# Mutations in a minibinder against a Planctomycetia toxin

The target is a toxin from Planctomycetia, possibly a single domain of it.

Target sequence: MEGHLTGSYLVRAYRPAFQEARKLLPRQRDFAELRRHALKLRFWPENHPETEDGQVLDLDWSWVRSLSGKNIGELRIGDTIAGHDNLRVIFFVPQEKTKPPIIWVLAAFQKKRDDFSKA

Starting binder: MDEEELERIEEPLRRLLADSGLSEHEQKAFIGYVRFRIEMGEPPEEIKRAAREALDVDVDDEELDEAITEMLSRVLRRRSGDLVVDLTREDDD

The two are predicted to dock like this:
């Protein structure tokens, strides 16, 4: 039965990015939640992939504007995890595909919002 | 790798990018990208070319090449450990 959608990409992390995430989210449950969001990249580039059990994922990503020519993207995490909002995962999609193809997580951090300057 | 070591390795690029017009997040993304290519063992000239092609701001190519060369010397002093963590390994239940 070939009706299951499992995503076409492996998702791998560059070790310093993994270590940054562990420092930001030291509890395993919180880190696992971030990892779950990063694993949505298995379905890249679809924004709303449907899993094998019918769940529609929300993959909120865009290219990093100043780096758009090199397939570097930003995944936005909408949930607050352990009090950290505006979490971002930087990922890289190599142009040359391996079998299976791989998306690389390069960084994880919290982005501060700057709404003050609008005043 | 501890935080002080990471800062020391990334310092040449951080210094160069401080006046580049990139946001803090864009700087982190670019530094991570370059560092990743270095750690994966790509040839230095390919790393420099990829870095020049990735930046969409007015940064002097010779200064960028020099910053990457300095990062390379700081990184290459380290024995590489396992640089990759596979996030897609299934631990089902």
């Amino acid at each position: 039965m070939e009706g299951h959608l499992t995503g076409s990409y492996l998702v791998r992390a560059y070790r310093p990015a993994f270590q940054e995430a562990r420092k930001l989210l030291p509890r395993q449950r919180d880190f696992a939640e971030l990892r779950r969001h990063a694993l949505k990249l298995r379905f890249w580039p679809e924004n709303h992939p449907e899993t094998e059990d019918g769940q529609v994922l929300d993959l909120d990503w865009s290219w990093v504007r100043s780096l758009s020519g090199k397939n570097i993207g930003e995944l936005r995490i909408g949930d607050t995890i352990a009090g950290h909002d505006n979490l971002r995962v930087i990922f890289f999609v190599p142009q040359e595909k391996t079998k299976p193809p791989i998306i690389w997580v390069l960084a994880a951090f919290q982005k501060k919002r700057d709404d003050f300057s609008k005043a | 790798m501890d935080e002080e070591e990471l800062e020391r390795i990334e310092e040449p690029l951080r210094r160069l990018l401080a006046d580049s017009g990139l946001s803090e997040h864009e700087q982190k993304a670019f530094i991570g990208y370059v560092r990743f290519r270095i750690e994966m063992g790509e040839p230095p000239e390919e790393i420099k070319r990829a870095a020049r092609e990735a930046l969409d701001v007015d940064v002097d190519d010779e200064e960028l090449d020099e910053a990457i060369t300095e990062m390379l010397s700081r990184v290459l002093r380290r024995r590489s450990g396992d640089l990759v963590v596979d996030l897609t390994r299934e631990d089902d239940d």

All structures and outcomes described here are computed predictions, not experimental measurements.

## Step 1: H25N, Y33I, E53Q, L55F

Predicted binding is reduced. In the starting design, H25 rests on target F109 and K111, Y33 on target I72, F92 and L106, and E53 pairs with target K70. The variant cannot be placed reliably, so its new contacts are unknown.

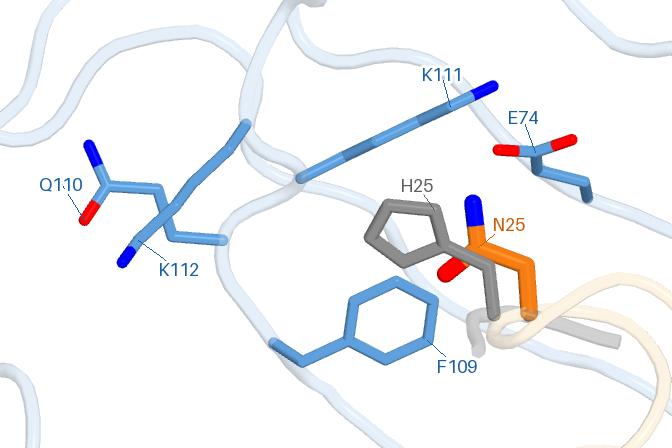
H25N, overlaid on the earlier pose near target F109 and K111, with the old side chain gray, the new one orange and target residues blue. In every panel, a dashed line is a polar contact in that particular model; the text counts only contacts that most of the models share.

## Step 2: E26K, E53H, D82Y

This variant is a poorer predicted binder. It replaces acids that hydrogen-bond to target S66 (E26) and form salt bridges with target K70 (E53) and R15 (D82). Lost charge pairing is a plausible cause, but the pose is uncertain.

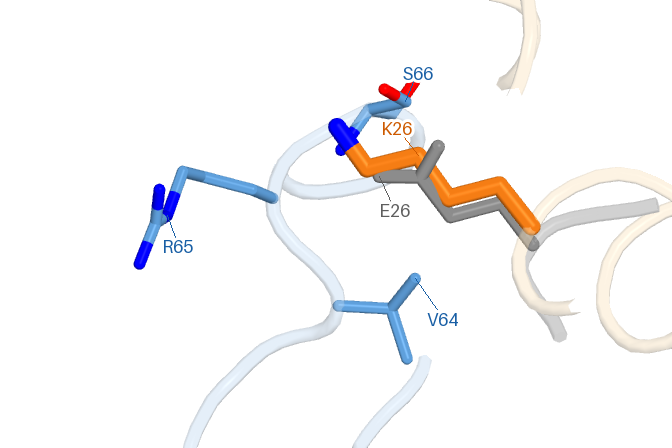
E26K, overlaid on the earlier pose near target V64, R65 and S66.

## Step 3: E3M, K28W

The pair is predicted to destabilize the complex. Methionine cannot reproduce E3's salt bridge with target K23, and tryptophan adds bulk where K28 meets target F109. No dependable pose shows which matters.

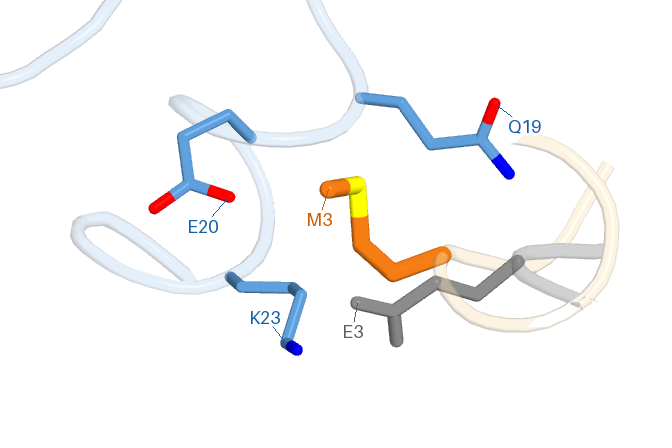
E3M beside target Q19, E20 and K23.

## Step 4: Y33W, F36L, L83P, L87F

The predicted effect is negative, with the binding position unresolved. Three hydrophobic contacts change size together: Y33, F36 (on target Y14, F92, W104 and L106) and L87 (on target V11, A13 and F18).

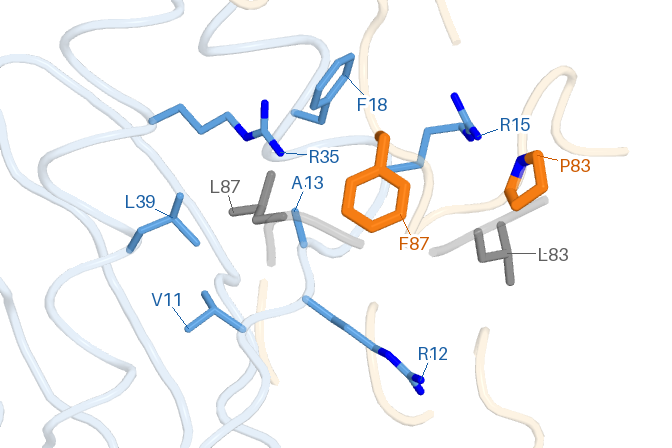
L87F and L83P, overlaid on the earlier pose near target V11, A13, R15 and F18.

## Step 5: L6E, L87I

The variant comes out behind in the prediction. L6 has no steady target contact, whereas L87 both packs against target V11 and pairs with its backbone. With no reliable pose, neither mutation can be singled out.

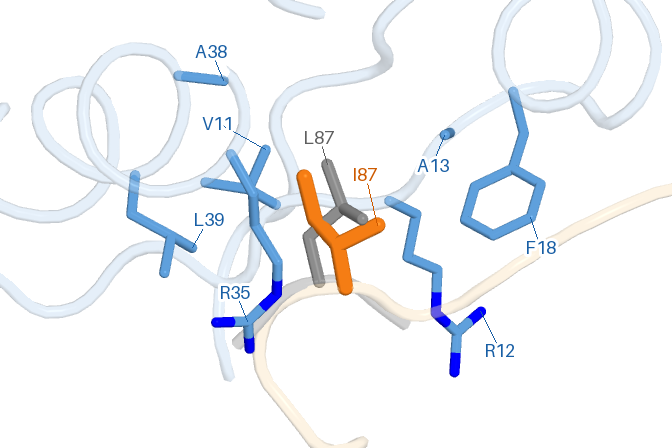
L87I beside target V11, A13 and F18.

## Step 6: E3A, D19S, Y33W, T88E

Predicted binding is sharply reduced. The mutations remove the salt bridge to target K23, enlarge the ring at 33 and charge a position facing target L10 and R42. The placement is too uncertain to explain the drop, and the starting binder remains the working design.

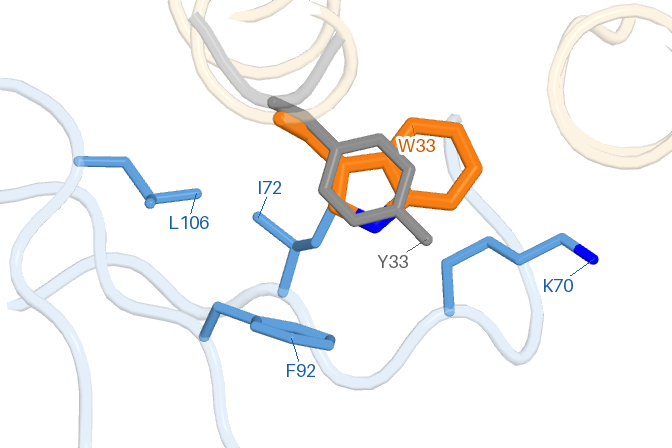
Y33W beside target I72, F92 and L106.

## Step 7: H25L, D56S, L83P, T88E

These mutations are predicted to stabilize the complex, and the variant becomes the working design. H25 reached target F109 and K111, whereas L25 spreads across target V64, E74, R88, I90 and F109, a partly nonpolar surface that plausibly suits leucine. S56 adds a hydrogen bond to the backbone of target S66, and P83 preserves backbone pairing with target R15. E88 turns T88's packing against target R42 into a salt bridge. L83P and T88E both appeared in poorer combinations, so accompanying mutations evidently matter.

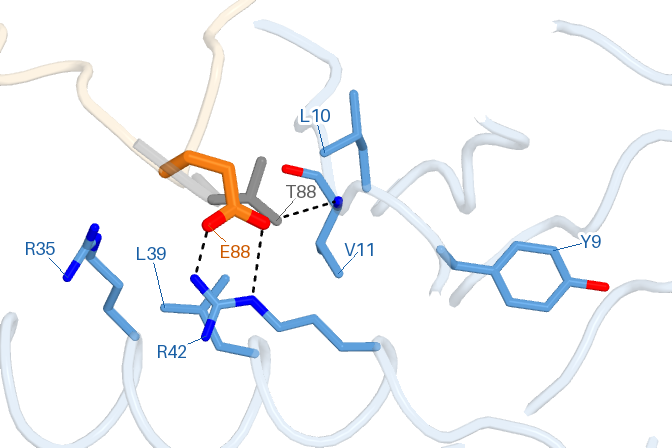
T88E beside target L10, V11, R35 and R42.

## Step 8: E24Y, G32Y, E42Y

Predicted binding is improved, and all three are kept. G32 only grazed the target, but Y32 lies against target Y14, E20, L106 and A107 and hydrogen-bonds to E20. Y24 newly reaches target D115, while Y42 makes no steady contact. Binder M40 also gains target W104. The broader packing may account for the gain.

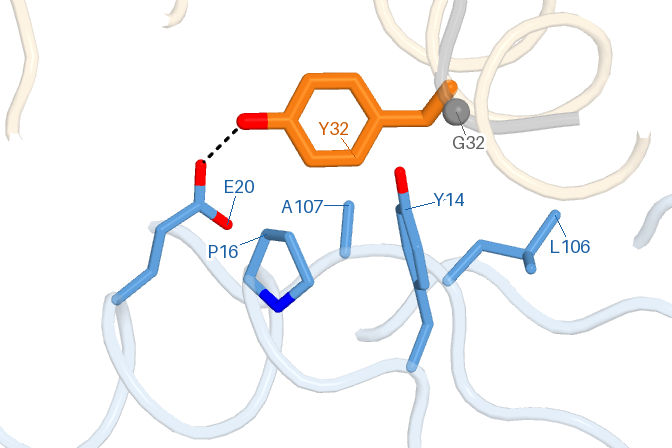
G32Y beside target Y14, E20, L106 and A107.

## Step 9: E39P, E88A

The result is a poorer predicted binder than the working design. P39 still touches target Y14 but loses E39's hydrogen bond to it, and proline may strain the second helix. A88 gives up packing on target L10 and the salt bridge with target R42. Either loss could contribute.

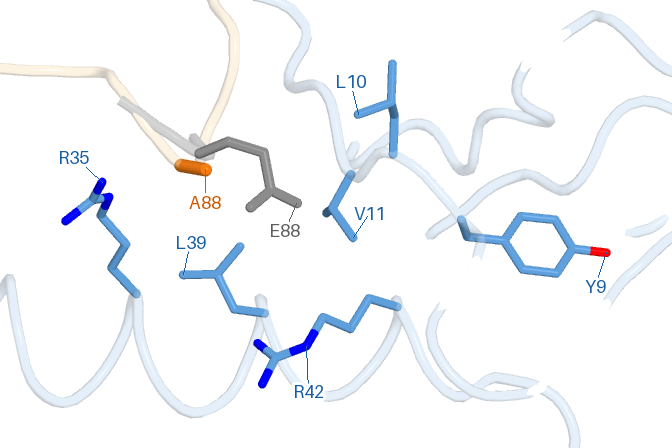
E88A beside target L10, V11 and R42.

## Step 10: E3A, I47V

The pair comes out ahead in the prediction and is carried forward. E3 by now only brushes target K23, and neither A3 nor either residue at 47 contacts the target steadily. Binder R89 gains a backbone hydrogen bond to target R35, but the contacts offer little explanation.

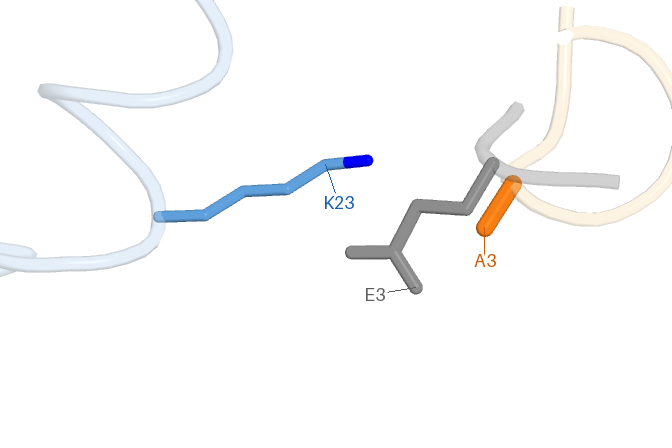
E3A beside target K23.

## Step 11: Y32S, R35A

The predicted effect is positive, and this becomes the working design. S32 trades the tyrosine's contacts with target Y14, E20 and A107 for one with L106. A35 still packs against target Y14 but loses the arginine's hydrogen bond. Meanwhile, binder M1 and L6 settle against target P16, with L6 also reaching E20. The smaller side chains may let the first helix approach. Tyrosine at 32 is therefore not required, despite step 8.

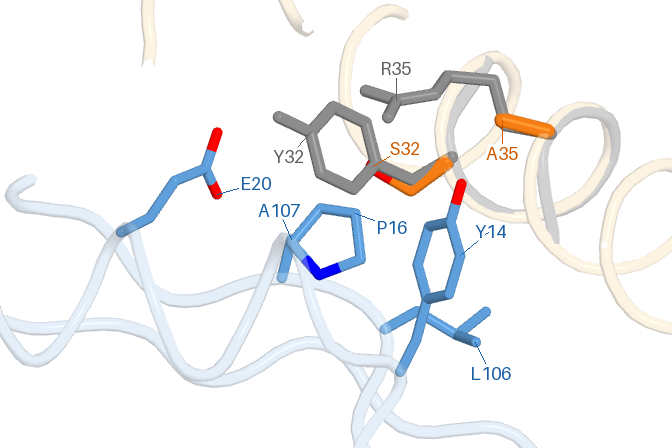
Y32S and R35A beside target Y14, P16, E20 and L106.

## Step 12: E26Y, A50W, E53L, E88Y

The set is predicted to destabilize the complex. Y26 packs against target S66 and L67, W50 against K70 and I72, and Y88 against L10 and L39. However, the hydrogen bond to target S66 and the salt bridges to target K70 and R42 disappear, and binder L25 loses much of its packing. The added bulk apparently does not compensate.

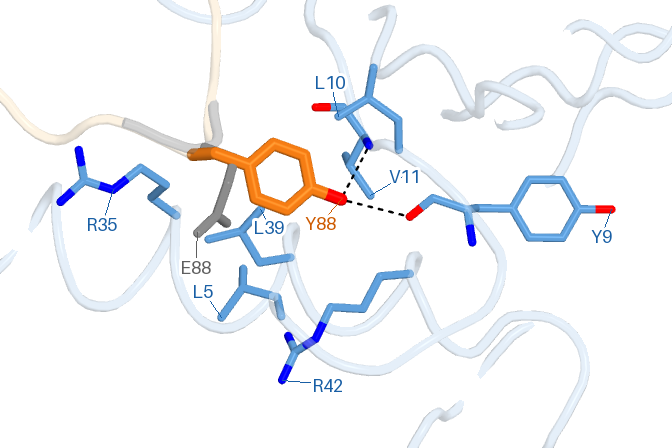
E88Y beside target L10, L39 and R42.

## Step 13: P44L, L87F

This variant falls behind in the prediction. Position 44 stays away from the target. F87 extends the leucine's packing to target A38 and V105 but loses backbone pairing with target V11. The ring may displace the backbone, although an indirect effect of P44L cannot be excluded.

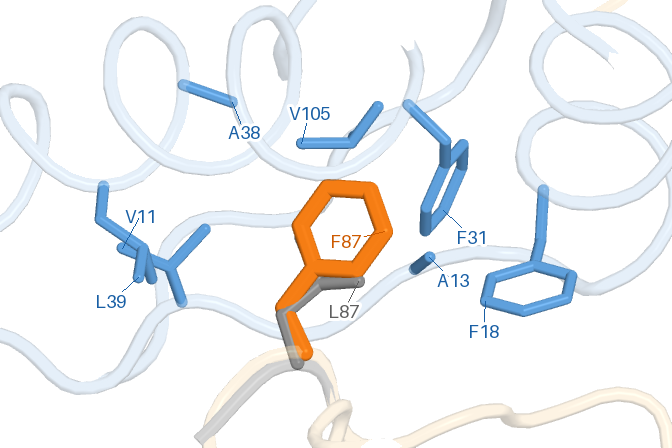
L87F beside target V11, F18, A38 and V105.

## Step 14: Y24K, A54Y, S56N, L87E

Predicted binding is reduced, and the pose shifts. E87 loses all the leucine's steady contacts, consistent with a charge being unsuited to a hydrophobic pocket. K24 loses the tyrosine's contact, by now with target F109, and N56 drops one hydrogen bond to target S66. Y54 leaves target K70 for S68, G69 and N71, evidently without offsetting these losses.

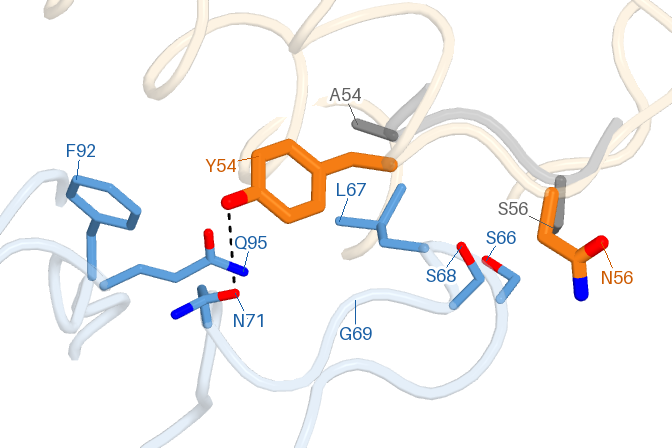
A54Y and S56N beside target S66, S68, G69 and N71.

## Step 15: Y24A, L25E, Y33W, E39H

Together these give a poorer predicted binder. E25 gains a salt bridge with target K111, but abandons most of the leucine's packing and sits near the like-charged target E74, a likely penalty. A24 loses target F109 and W33 loses target K70, while H39 preserves the interactions with target Y14.

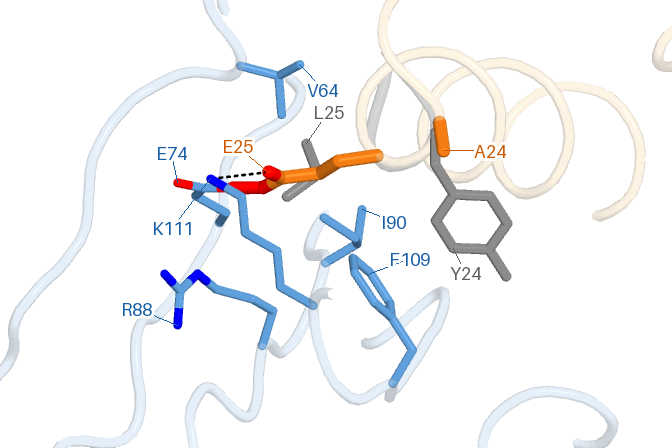
L25E and Y24A beside target E74, I90, F109 and K111.

## Step 16: M1I, D91N

Predicted binding is essentially unchanged, and the working design is retained. I1 keeps the methionine's contact with target P16 and backbone hydrogen bond to Q19, adding packing on Q19. N91 merely skims target F18 and Q28. Both termini seem to tolerate these conservative changes.

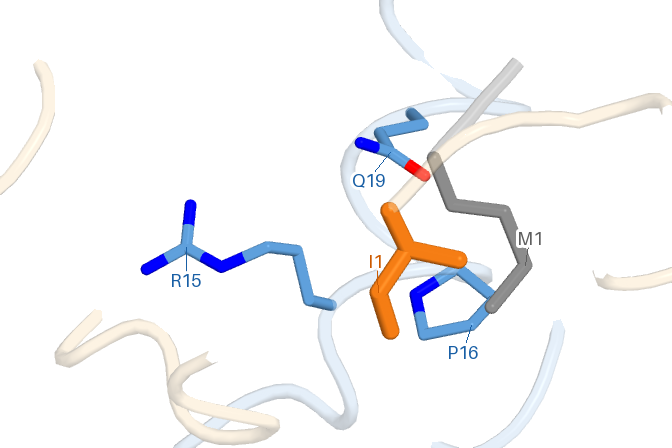
M1I beside target R15, P16 and Q19.

## Step 17: A29Y, P83Q

The predicted effect is strongly negative. A29 touches only target I90, whereas Y29 also reaches V64 and F109 and hydrogen-bonds to E74. Q83 keeps backbone pairing with target R15 and adds packing on Y14. These contacts do not explain the decline by themselves. Binder Y24 loses target F109 and binder L6 loses target E20, so the larger ring may wedge the helices out of position.

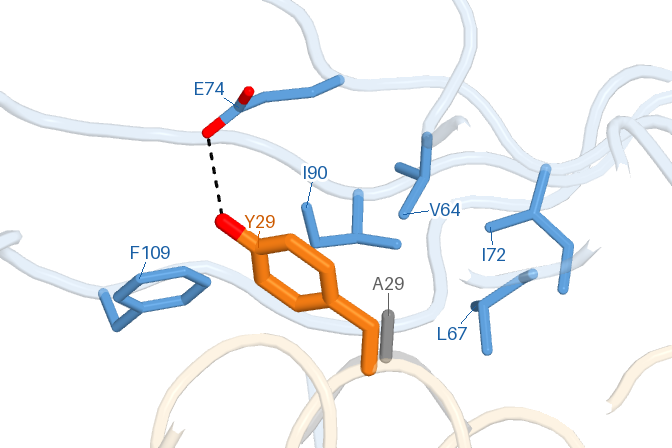
A29Y beside target V64, E74, I90 and F109.

## Step 18: V84T, L87I

The prediction shows no clear change, and neither mutation is kept. T84 retains contact with target W104 and R15 but loses R12. I87 keeps packing on target V11 and F18, exchanges A13 for L39 and loses backbone pairing with V11. That pairing thus appears dispensable here, suggesting that it alone does not explain step 13.

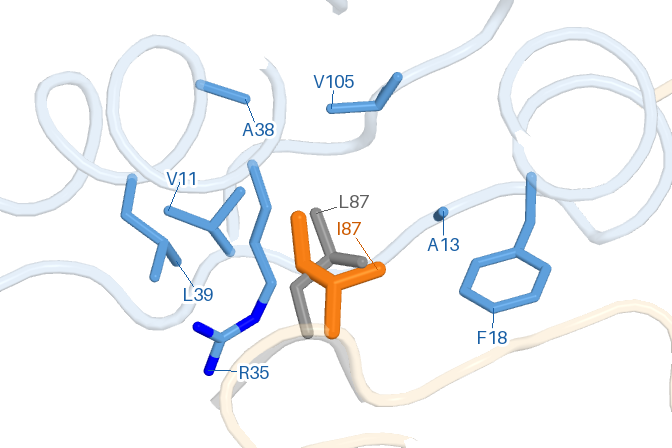
L87I beside target V11, A13, F18 and L39.

## The final design and the target's preferences

The best design is the one from step 11. It is a far better predicted binder than the start, with a confidently modelled interface, and carries E3A, E24Y, H25L, G32S, R35A, E42Y, I47V, D56S, L83P and T88E.

Final binder: MDAEELERIEEPLRRLLADSGLSYLEQKAFISYVAFRIEMGYPPEEVKRAAREALSVDVDDEELDEAITEMLSRVLRRRSGDPVVDLEREDDD

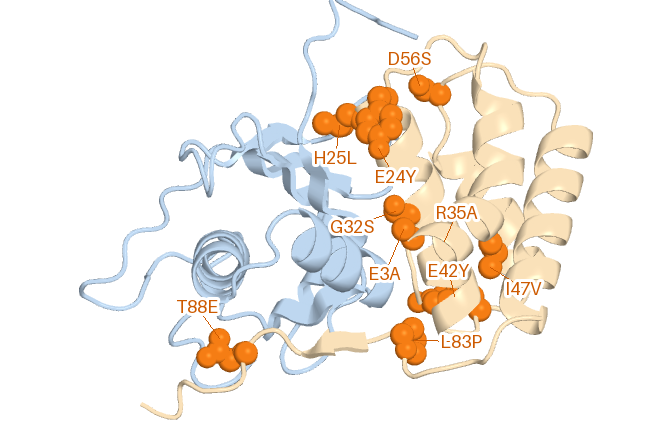
The final complex, with the target pale blue, the binder pale orange and side chains that differ from the start shown as orange spheres.

Because mutations always came in groups, individual preferences are inferred. The predictions favor a second helix that covers the target's sheet with hydrophobic side chains: Y24 and L25 at target F109, and Y33 and F36 at target F92 and L106. Small residues at 29, 32 and 35 appear to suit this fit. Binder residues 83–87 form a second anchor, pairing with the backbone of target R15, A13 and V11, with leucine or isoleucine at 87 against target F18.

Around these anchors, the predictions favor acids at 53 and 88, facing target K70 and R42, and hydrogen-bonding side chains at 26 and 56 for target S66 and at 39 for target Y14. They disfavor combinations that place an acid at 25 or 87, an aromatic ring at 29 or 87, or tryptophan at 33, and those that trade the salt bridges for bulk.